Q: Which surface of the target does this antibody Fv cover? The target is a bacterial DUF427 domain-containing protein.

Target sequence: MKPSTGNPAPGYRKHPGHRIEAKPAKERVRVTFNGEVIADSREAIKLEESGHPAVYYLPRKDVKMDRLIRSSHRTHCPFKGDAAYFSLMNGPDNAVWTYEQPYDEMSVIKDRLAFYPGKVDSIFAARE

Starting Fv: VH: EVQLVQSGAEVKKPGESLKISCKGSGYTFTNYGIGWVRQMPGKGLEWMGIIFPGSSRGRYSPSFQGQVTISADKSITTAYLQWSSLKASDTAMYYCARVEPKGQTFILDLWGQGTLVTVSS VL: DIVMTQTPLSSPVTLGQPASISCRSSQSLVYTNGKNQLSWLQQRPGQPPRLLIYEASKRASGVPDRFSGSGAGTDFTLKISRVEAEDVGVYYCMQTYALPFTFGGGTKVEIK

Here is the predicted structure of the unmutated complex.
Amino acid sequence: MKPSTGNPAPGYRKHPGHRIEAKPAKERVRVTFNGEVIADSREAIKLEESGHPAVYYLPRKDVKMDRLIRSSHRTHCPFKGDAAYFSLMNGPDNAVWTYEQPYDEMSVIKDRLAFYPGKVDSIFAARE
Amino acid sequence: EVQLVQSGAEVKKPGESLKISCKGSGYTFTNYGIGWVRQMPGKGLEWMGIIFPGSSRGRYSPSFQGQVTISADKSITTAYLQWSSLKASDTAMYYCARVEPKGQTFILDLWGQGTLVTVSS
Amino acid sequence: DIVMTQTPLSSPVTLGQPASISCRSSQSLVYTNGKNQLSWLQQRPGQPPRLLIYEASKRASGVPDRFSGSGAGTDFTLKISRVEAEDVGVYYCMQTYALPFTFGGGTKVEIK
């Protein structure tokens, strides 16, 4: 029998009013870098978080993963978990992040990729 | 015909500058990375860093950050490793290797012959 | 940085007998696609390194089938089923899971 683990986000103990909504995006999301579309998804999760611009989390199947190289950089969010990072092979370091073992509340974004707007050419989100 | 050819052996004194080269041929240079690996006399392999030639900047392991510069000139399909001021402890064999993206796996399937750098007073 | 630990440091082997080399990583090397980001390299005396095994168990082109790789996650093994004189050298495991890439300390295989 596989052991069951609950992994609730500890950040809500200190900040019980913090709000994160992560729902299927209505928009088609495209990411460009060096004149190339490196991601193109109709299946993004749009994450809206108190005091932050919306962030799109894209499934890896919609991303040109062979343009990415994993780095050892890590950060921690008390609401989401530990983030892992990818660099653009021909571009900036740590331009892409992902939560591979998110807290339970963020399971919907598990393994999805998000891009820093300042480290790509554009992130274009539009309803079709 | 696919190969990496490194520049010849170097004998230098401490404080001198040096730039060694790794020329790729027989393949599309910009589709692959070039990694640099140090092997000190009698010691194992150490990863120094990598450049993808479409980028202007190398990426380094922490112990080599600020110690060397990795660069590439894609017009002549050549990567470089350079020191502004050599130390005796830089005496080593230096290899370049092609870093091939094979799906989501990177492999080092092609290696240069090595460049021996000797730094002594 | 991912630490790679190899054992043994030296493996003297009678010609024709098997050799086994162990490699342990400080974290799992399994990518989300199920592939282990672990390579084995051979360095014969006076030569550059040569790729033997990638993705833990896949032989590179031109590598004899007496070389086999196994393991997953954090524990990996390279086996040489029948050591030949040309197999003398130092063997390195290498992770390509994340930059910076890192090597194990090496295992010297020699004929006793």

A: It covers short strands around I69, R70 and L88, plus neighbouring loops carrying R60, M65 and the stretch from M89 to D93. Antibody residues are marked VH or VL and numbered sequentially along each chain; unmarked residues are the target's. Every structure and binding outcome here is computed, not measured.

Q: With the starting design as the reference, what do VL Y97R and VL L99F do?

A: They bring a large predicted loss. In CDR-L3, VL Y97 hydrogen-bonds to R70, while VL L99 rests on I69 and pairs its backbone with R70 and S72. The candidate has no reliable placement. An arginine facing R70 may be repelled, though either swap could be responsible.

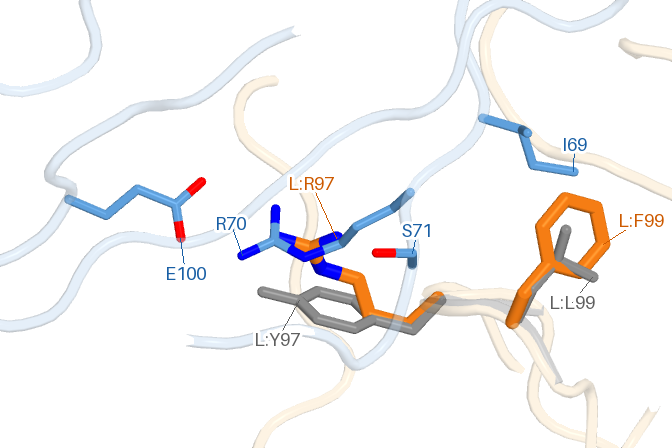
VL L99F and VL Y97R overlaid on the reference pose near I69 and R70, with old side chains gray, new ones orange and target residues blue. Each close-up shows one of several predicted models, with close polar atoms joined by dashes; the text follows the consensus of the predictions, so the two can differ.

Q: What about VH F52M with VL Y97W?

A: This candidate ranks far lower. VH F52 lies against the hydrophobic pair I69 and M89, and methionine gives up its flat ring. Tryptophan adds bulk beside R70. Either could spoil the fit, but the new contacts are too uncertain to read.

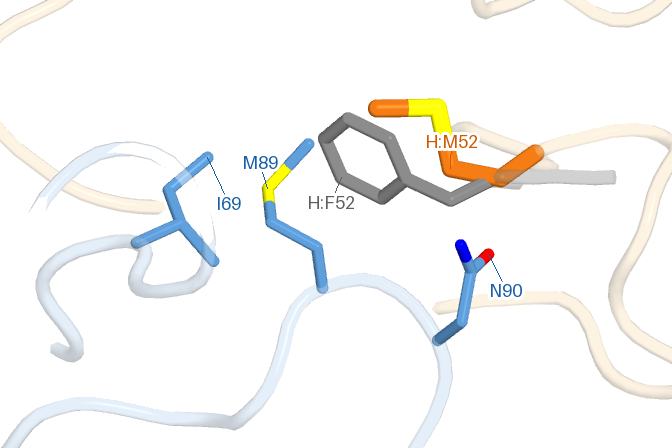
VH F52M beside I69, M89 and N90.

Q: And VH S55Y with VL T32Q?

A: The ranking is about level, so the reference stays. The tyrosine extends the serine's contact with N90 to G91 and P92. The glutamine loses the threonine's hydrogen bond to R60 and only grazes the target. These effects may cancel, or both may be small.

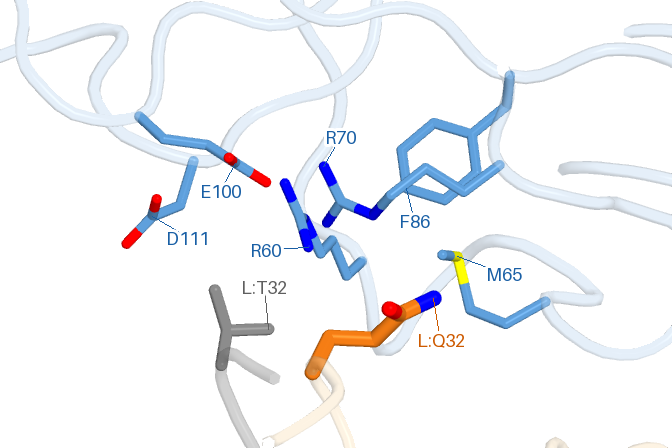
VL T32Q near R60, M65, R70 and F86.

Q: How do VH G103R and VL T32R fare?

A: The candidate is much less likely to bind, by the model, and finds no dependable pose. In the reference, VH G103 brushes D66 and VL T32 bonds to R60. Arginines might crowd these spots or be repelled by R60.

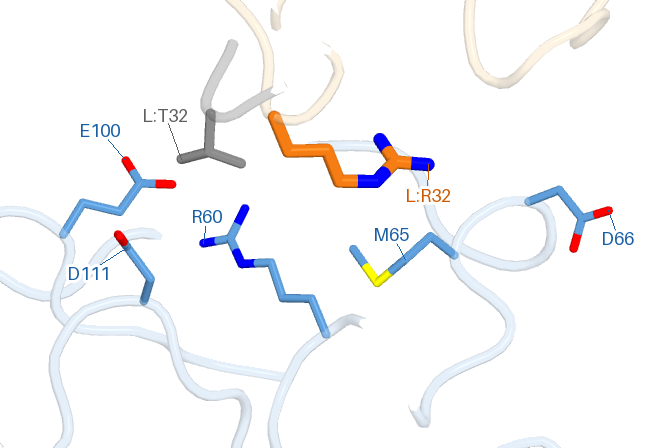
VL T32R near R60, E100 and D111.

Q: What happens with VL T32D and VL A98Q?

A: They give a large predicted gain, and both enter the reference. Aspartate turns the hydrogen bond with R60 into a salt bridge. Glutamine keeps alanine's contact with R70, reaches S72 and hydrogen-bonds to R74. Both plausibly suit this arginine-rich surface, but their shares cannot be separated.

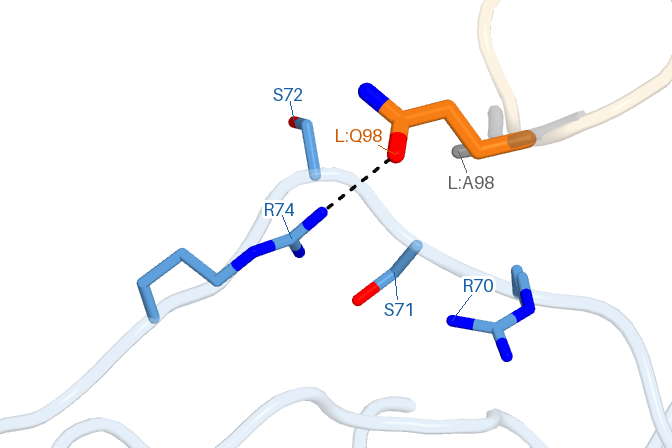
VL A98Q alongside R70, S72 and R74.

Q: From there, what about VL Y97W and VL Q98R?

A: That is a far poorer predicted binder, with no trustworthy pose. It removes the tyrosine hydroxyl near R70 and replaces R74's hydrogen-bond partner with a like charge. Tryptophan again appears in a losing pair, though never alone.

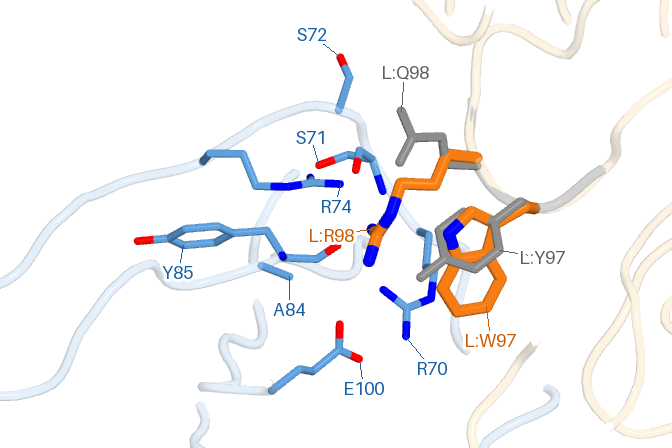
VL Q98R and VL Y97W overlaid on the reference pose near R70, S72 and R74.

Q: And VH R57W with VH F106G?

A: The predicted loss is large, and the model cannot place the Fv with confidence. VH R57 forms a salt bridge with D93, which tryptophan cannot make. VH F106 covers I69 and M89, where glycine would probably leave a gap.

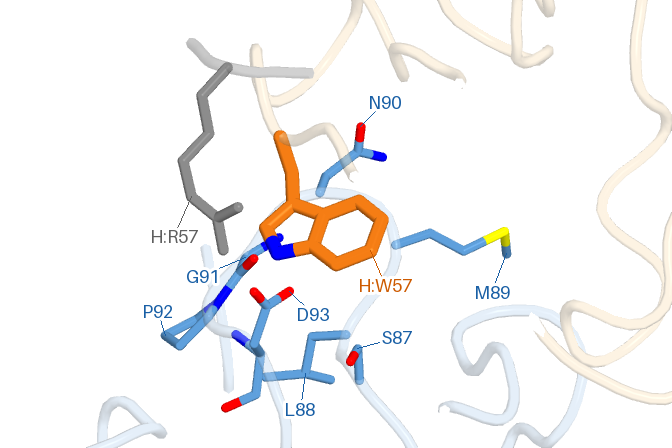
VH R57W overlaid on the reference pose near G91, P92 and D93.

Q: What do VH R59Y and VL D32T do?

A: They rank far lower, without a settled pose. VH R59 hydrogen-bonds to the backbone of L88, M89 and G91 and pairs with D93, a network tyrosine is unlikely to reproduce. Restoring threonine also removes the charge facing R60.

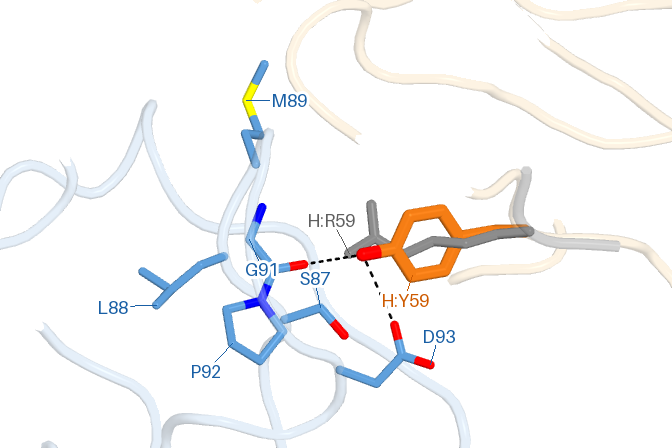
VH R59Y beside L88, M89, G91 and D93.

Q: How about VH R59V with VL L99G?

A: By the model, binding is much less likely, and the pose is unresolved. Valine offers neither charge nor side-chain hydrogen bonds to the D93 loop. Glycine removes the leucine side chain from I69 and may loosen the backbone that pairs with R70.

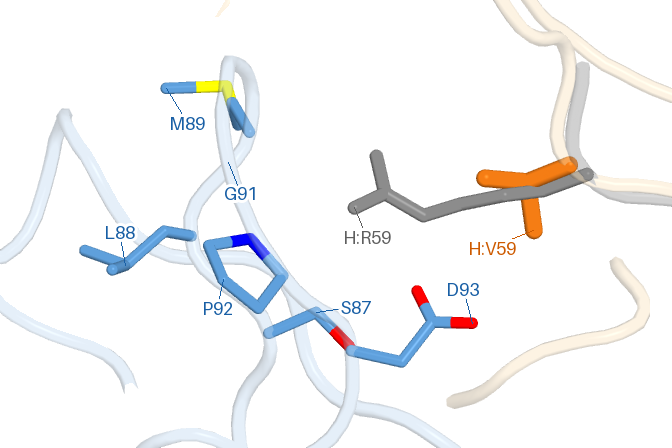
VH R59V overlaid on the reference pose near L88, M89, G91 and D93.

Q: What comes of VH Q104E and VL Y31Q?

A: The candidate is a better predicted binder and becomes the reference. Glutamate keeps the contact with M65 and adds a salt bridge to R60. VL Q31 hydrogen-bonds to R70, where tyrosine simply leans on it. Elsewhere, VH S55 gains a backbone hydrogen bond with N90, and VH P101 meets D66. Giving the target's arginines polar partners is a plausible reason for the gain.

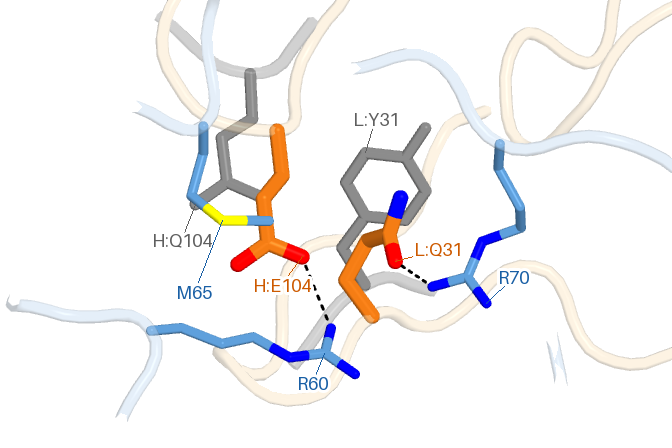
VH Q104E and VL Y31Q with R60, M65 and R70.

Q: And VL D32A with VL Y97F?

A: This pair ranks higher, and both swaps are carried forward. VL D32 bridges to R60 but also sits close to the negative D111. Alanine touches both without a charge, so relief from repulsion may offset the lost bridge. Phenylalanine keeps a ring on R70 while dropping the hydrogen bond. Neither polar contact seems essential here, perhaps because VH E104 and VL Q31 now engage those arginines.

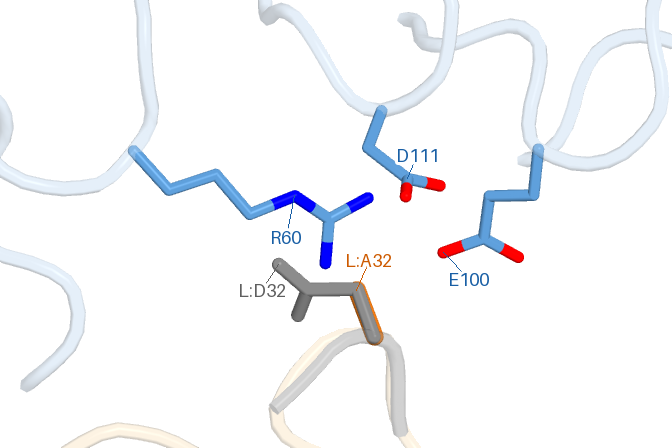
VL D32A near R60, E100 and D111.

Q: What about VH F52L and VH G54A?

A: They bring a predicted loss. Leucine keeps M89 but no longer reaches I69, and alanine only skims N90, losing glycine's backbone hydrogen bond. The VH S55 bond to N90 and the VH E104 bridge to R60 also go, suggesting a shift beyond CDR-H2.

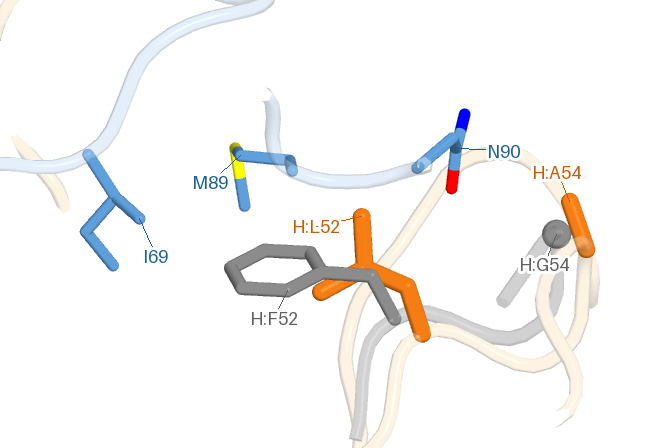
VH F52L and VH G54A beside I69, M89 and N90.

Q: How do VH F52E and VL F101Y compare with the reference?

A: They make a much poorer predicted binder, with no convincing placement. Both phenylalanines touch I69, and VH F52 also touches M89. Burying a charge or a hydroxyl against these nonpolar side chains is probably costly.

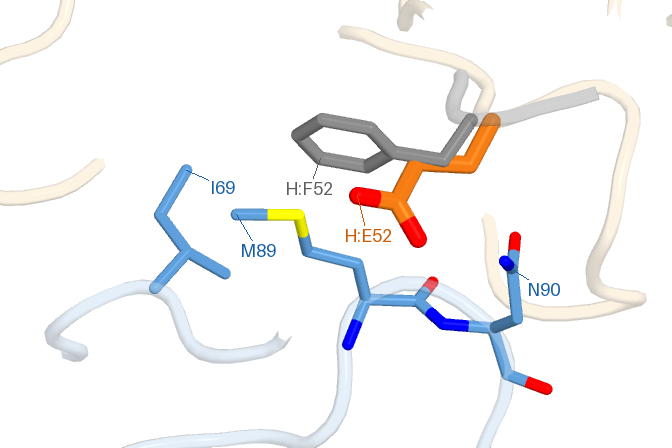
VH F52E overlaid on the reference pose near I69, M89 and N90.

Q: And VH F106L with VL F97A?

A: The candidate ranks far lower, and its contacts are uncertain. Leucine replaces the ring on I69 and M89, while alanine removes the ring on R70. The smaller side chains likely leave these surfaces poorly covered.

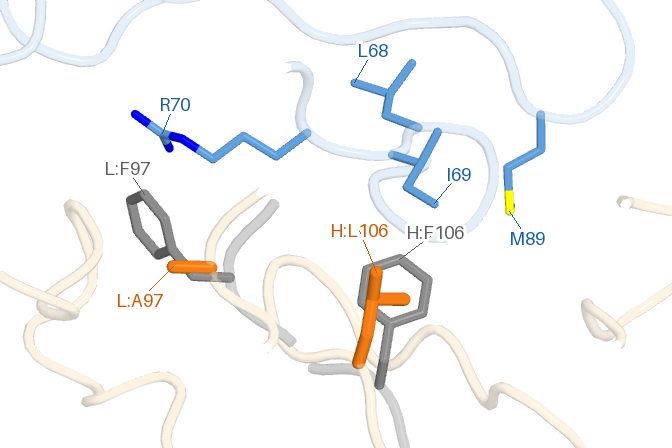
VH F106L and VL F97A with I69, R70 and M89.

Q: What do VH R57E and VL A32R do?

A: They cause a large predicted loss. VH R57 bonds to the G91 backbone and bridges to D93, whereas glutamate, charged like D93, holds no lasting contact. VL R32 keeps alanine's neighbours and gains a salt bridge to D111, but lies against the positive R60. VH P101 also loses D66. The new bridge apparently cannot compensate.

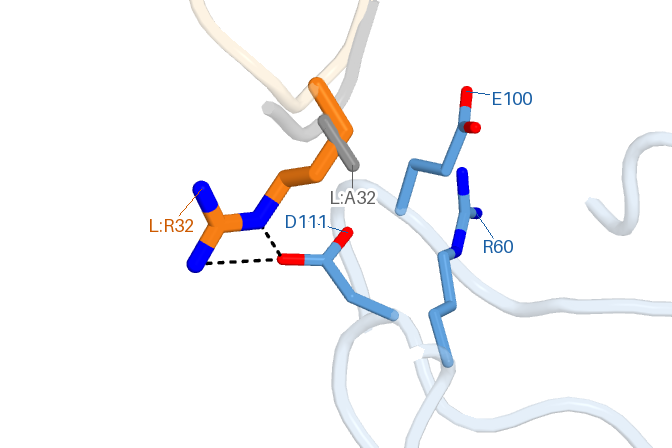
VL A32R near R60, E100 and D111.

Q: What about VH P101R with VH E104W?

A: The model finds this candidate far less likely to bind. Arginine keeps proline's contacts with D66 and M89 and adds hydrogen bonds to the backbone of M65 and L68. Tryptophan lies on M65 and F86 but forfeits the R60 bridge. VH F106 loses M89, VL A32 loses R60, and a backbone bond to N90 moves from VH G54 to VH P53. The added bulk in CDR-H3 may displace its neighbours.

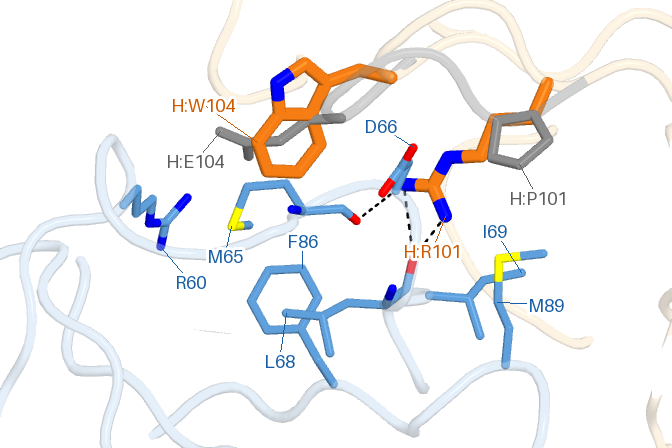
VH P101R and VH E104W among R60, M65, D66, L68, F86 and M89.

Q: And VH F52I with VH P101K?

A: It is a far poorer predicted binder. Isoleucine, like leucine, keeps M89 and loses I69. Lysine makes the same contacts as the preceding arginine, and again VH F106 loses M89 and VH G54 loses its bond to N90. The repetition suggests that a long side chain here disturbs the fit, though neither proline swap appears alone.

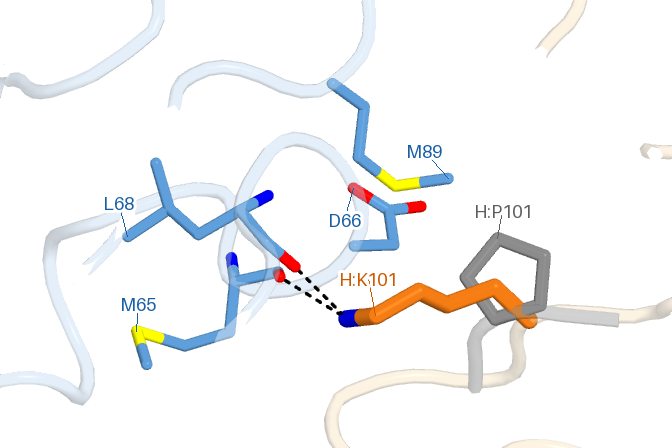
VH P101K near M65, D66, L68 and M89.

Q: Which design ranks highest overall?

A: The reference carrying VH Q104E, VL Y31Q, VL T32A, VL Y97F and VL A98Q. It is a far better predicted binder than the start, and its interface is modelled with confidence.

Its sequence: VH: EVQLVQSGAEVKKPGESLKISCKGSGYTFTNYGIGWVRQMPGKGLEWMGIIFPGSSRGRYSPSFQGQVTISADKSITTAYLQWSSLKASDTAMYYCARVEPKGETFILDLWGQGTLVTVSS VL: DIVMTQTPLSSPVTLGQPASISCRSSQSLVQANGKNQLSWLQQRPGQPPRLLIYEASKRASGVPDRFSGSGAGTDFTLKISRVEAEDVGVYYCMQTFQLPFTFGGGTKVEIK

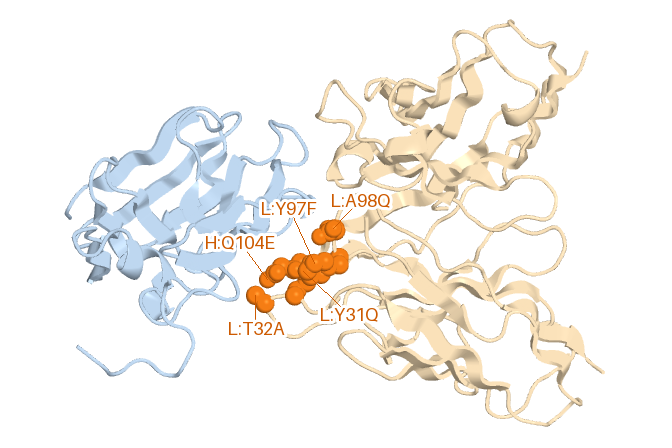
The whole final complex, with the target pale blue, the binder pale orange and side chains that differ from the start as orange spheres.

Q: So what does this target want from a binder?

A: The predictions favor a hydrophobic centre, with VH F52 and VH F106 over I69 and M89, supported by VL L99, VL F101 and a compact VH P101. At one edge, they favor VH R57 and VH R59 facing D93 and nearby backbone, with VH G54 beside N90. The target's arginines are best met by an acid at VH 104 for R60, and by glutamines at VL 31 and VL 98 and a phenyl ring at VL 97 for R70. Between R60 and D111, a small neutral residue suits VL 32 once VH E104 is present.

Since the swaps come in pairs, each preference is an inference. With that caution, the predictions argue against shrinking the central rings or making them polar, removing the CDR-H2 arginines, placing positive charge beside the target's arginines, and adding bulk to CDR-H3, even when it brings new hydrogen bonds.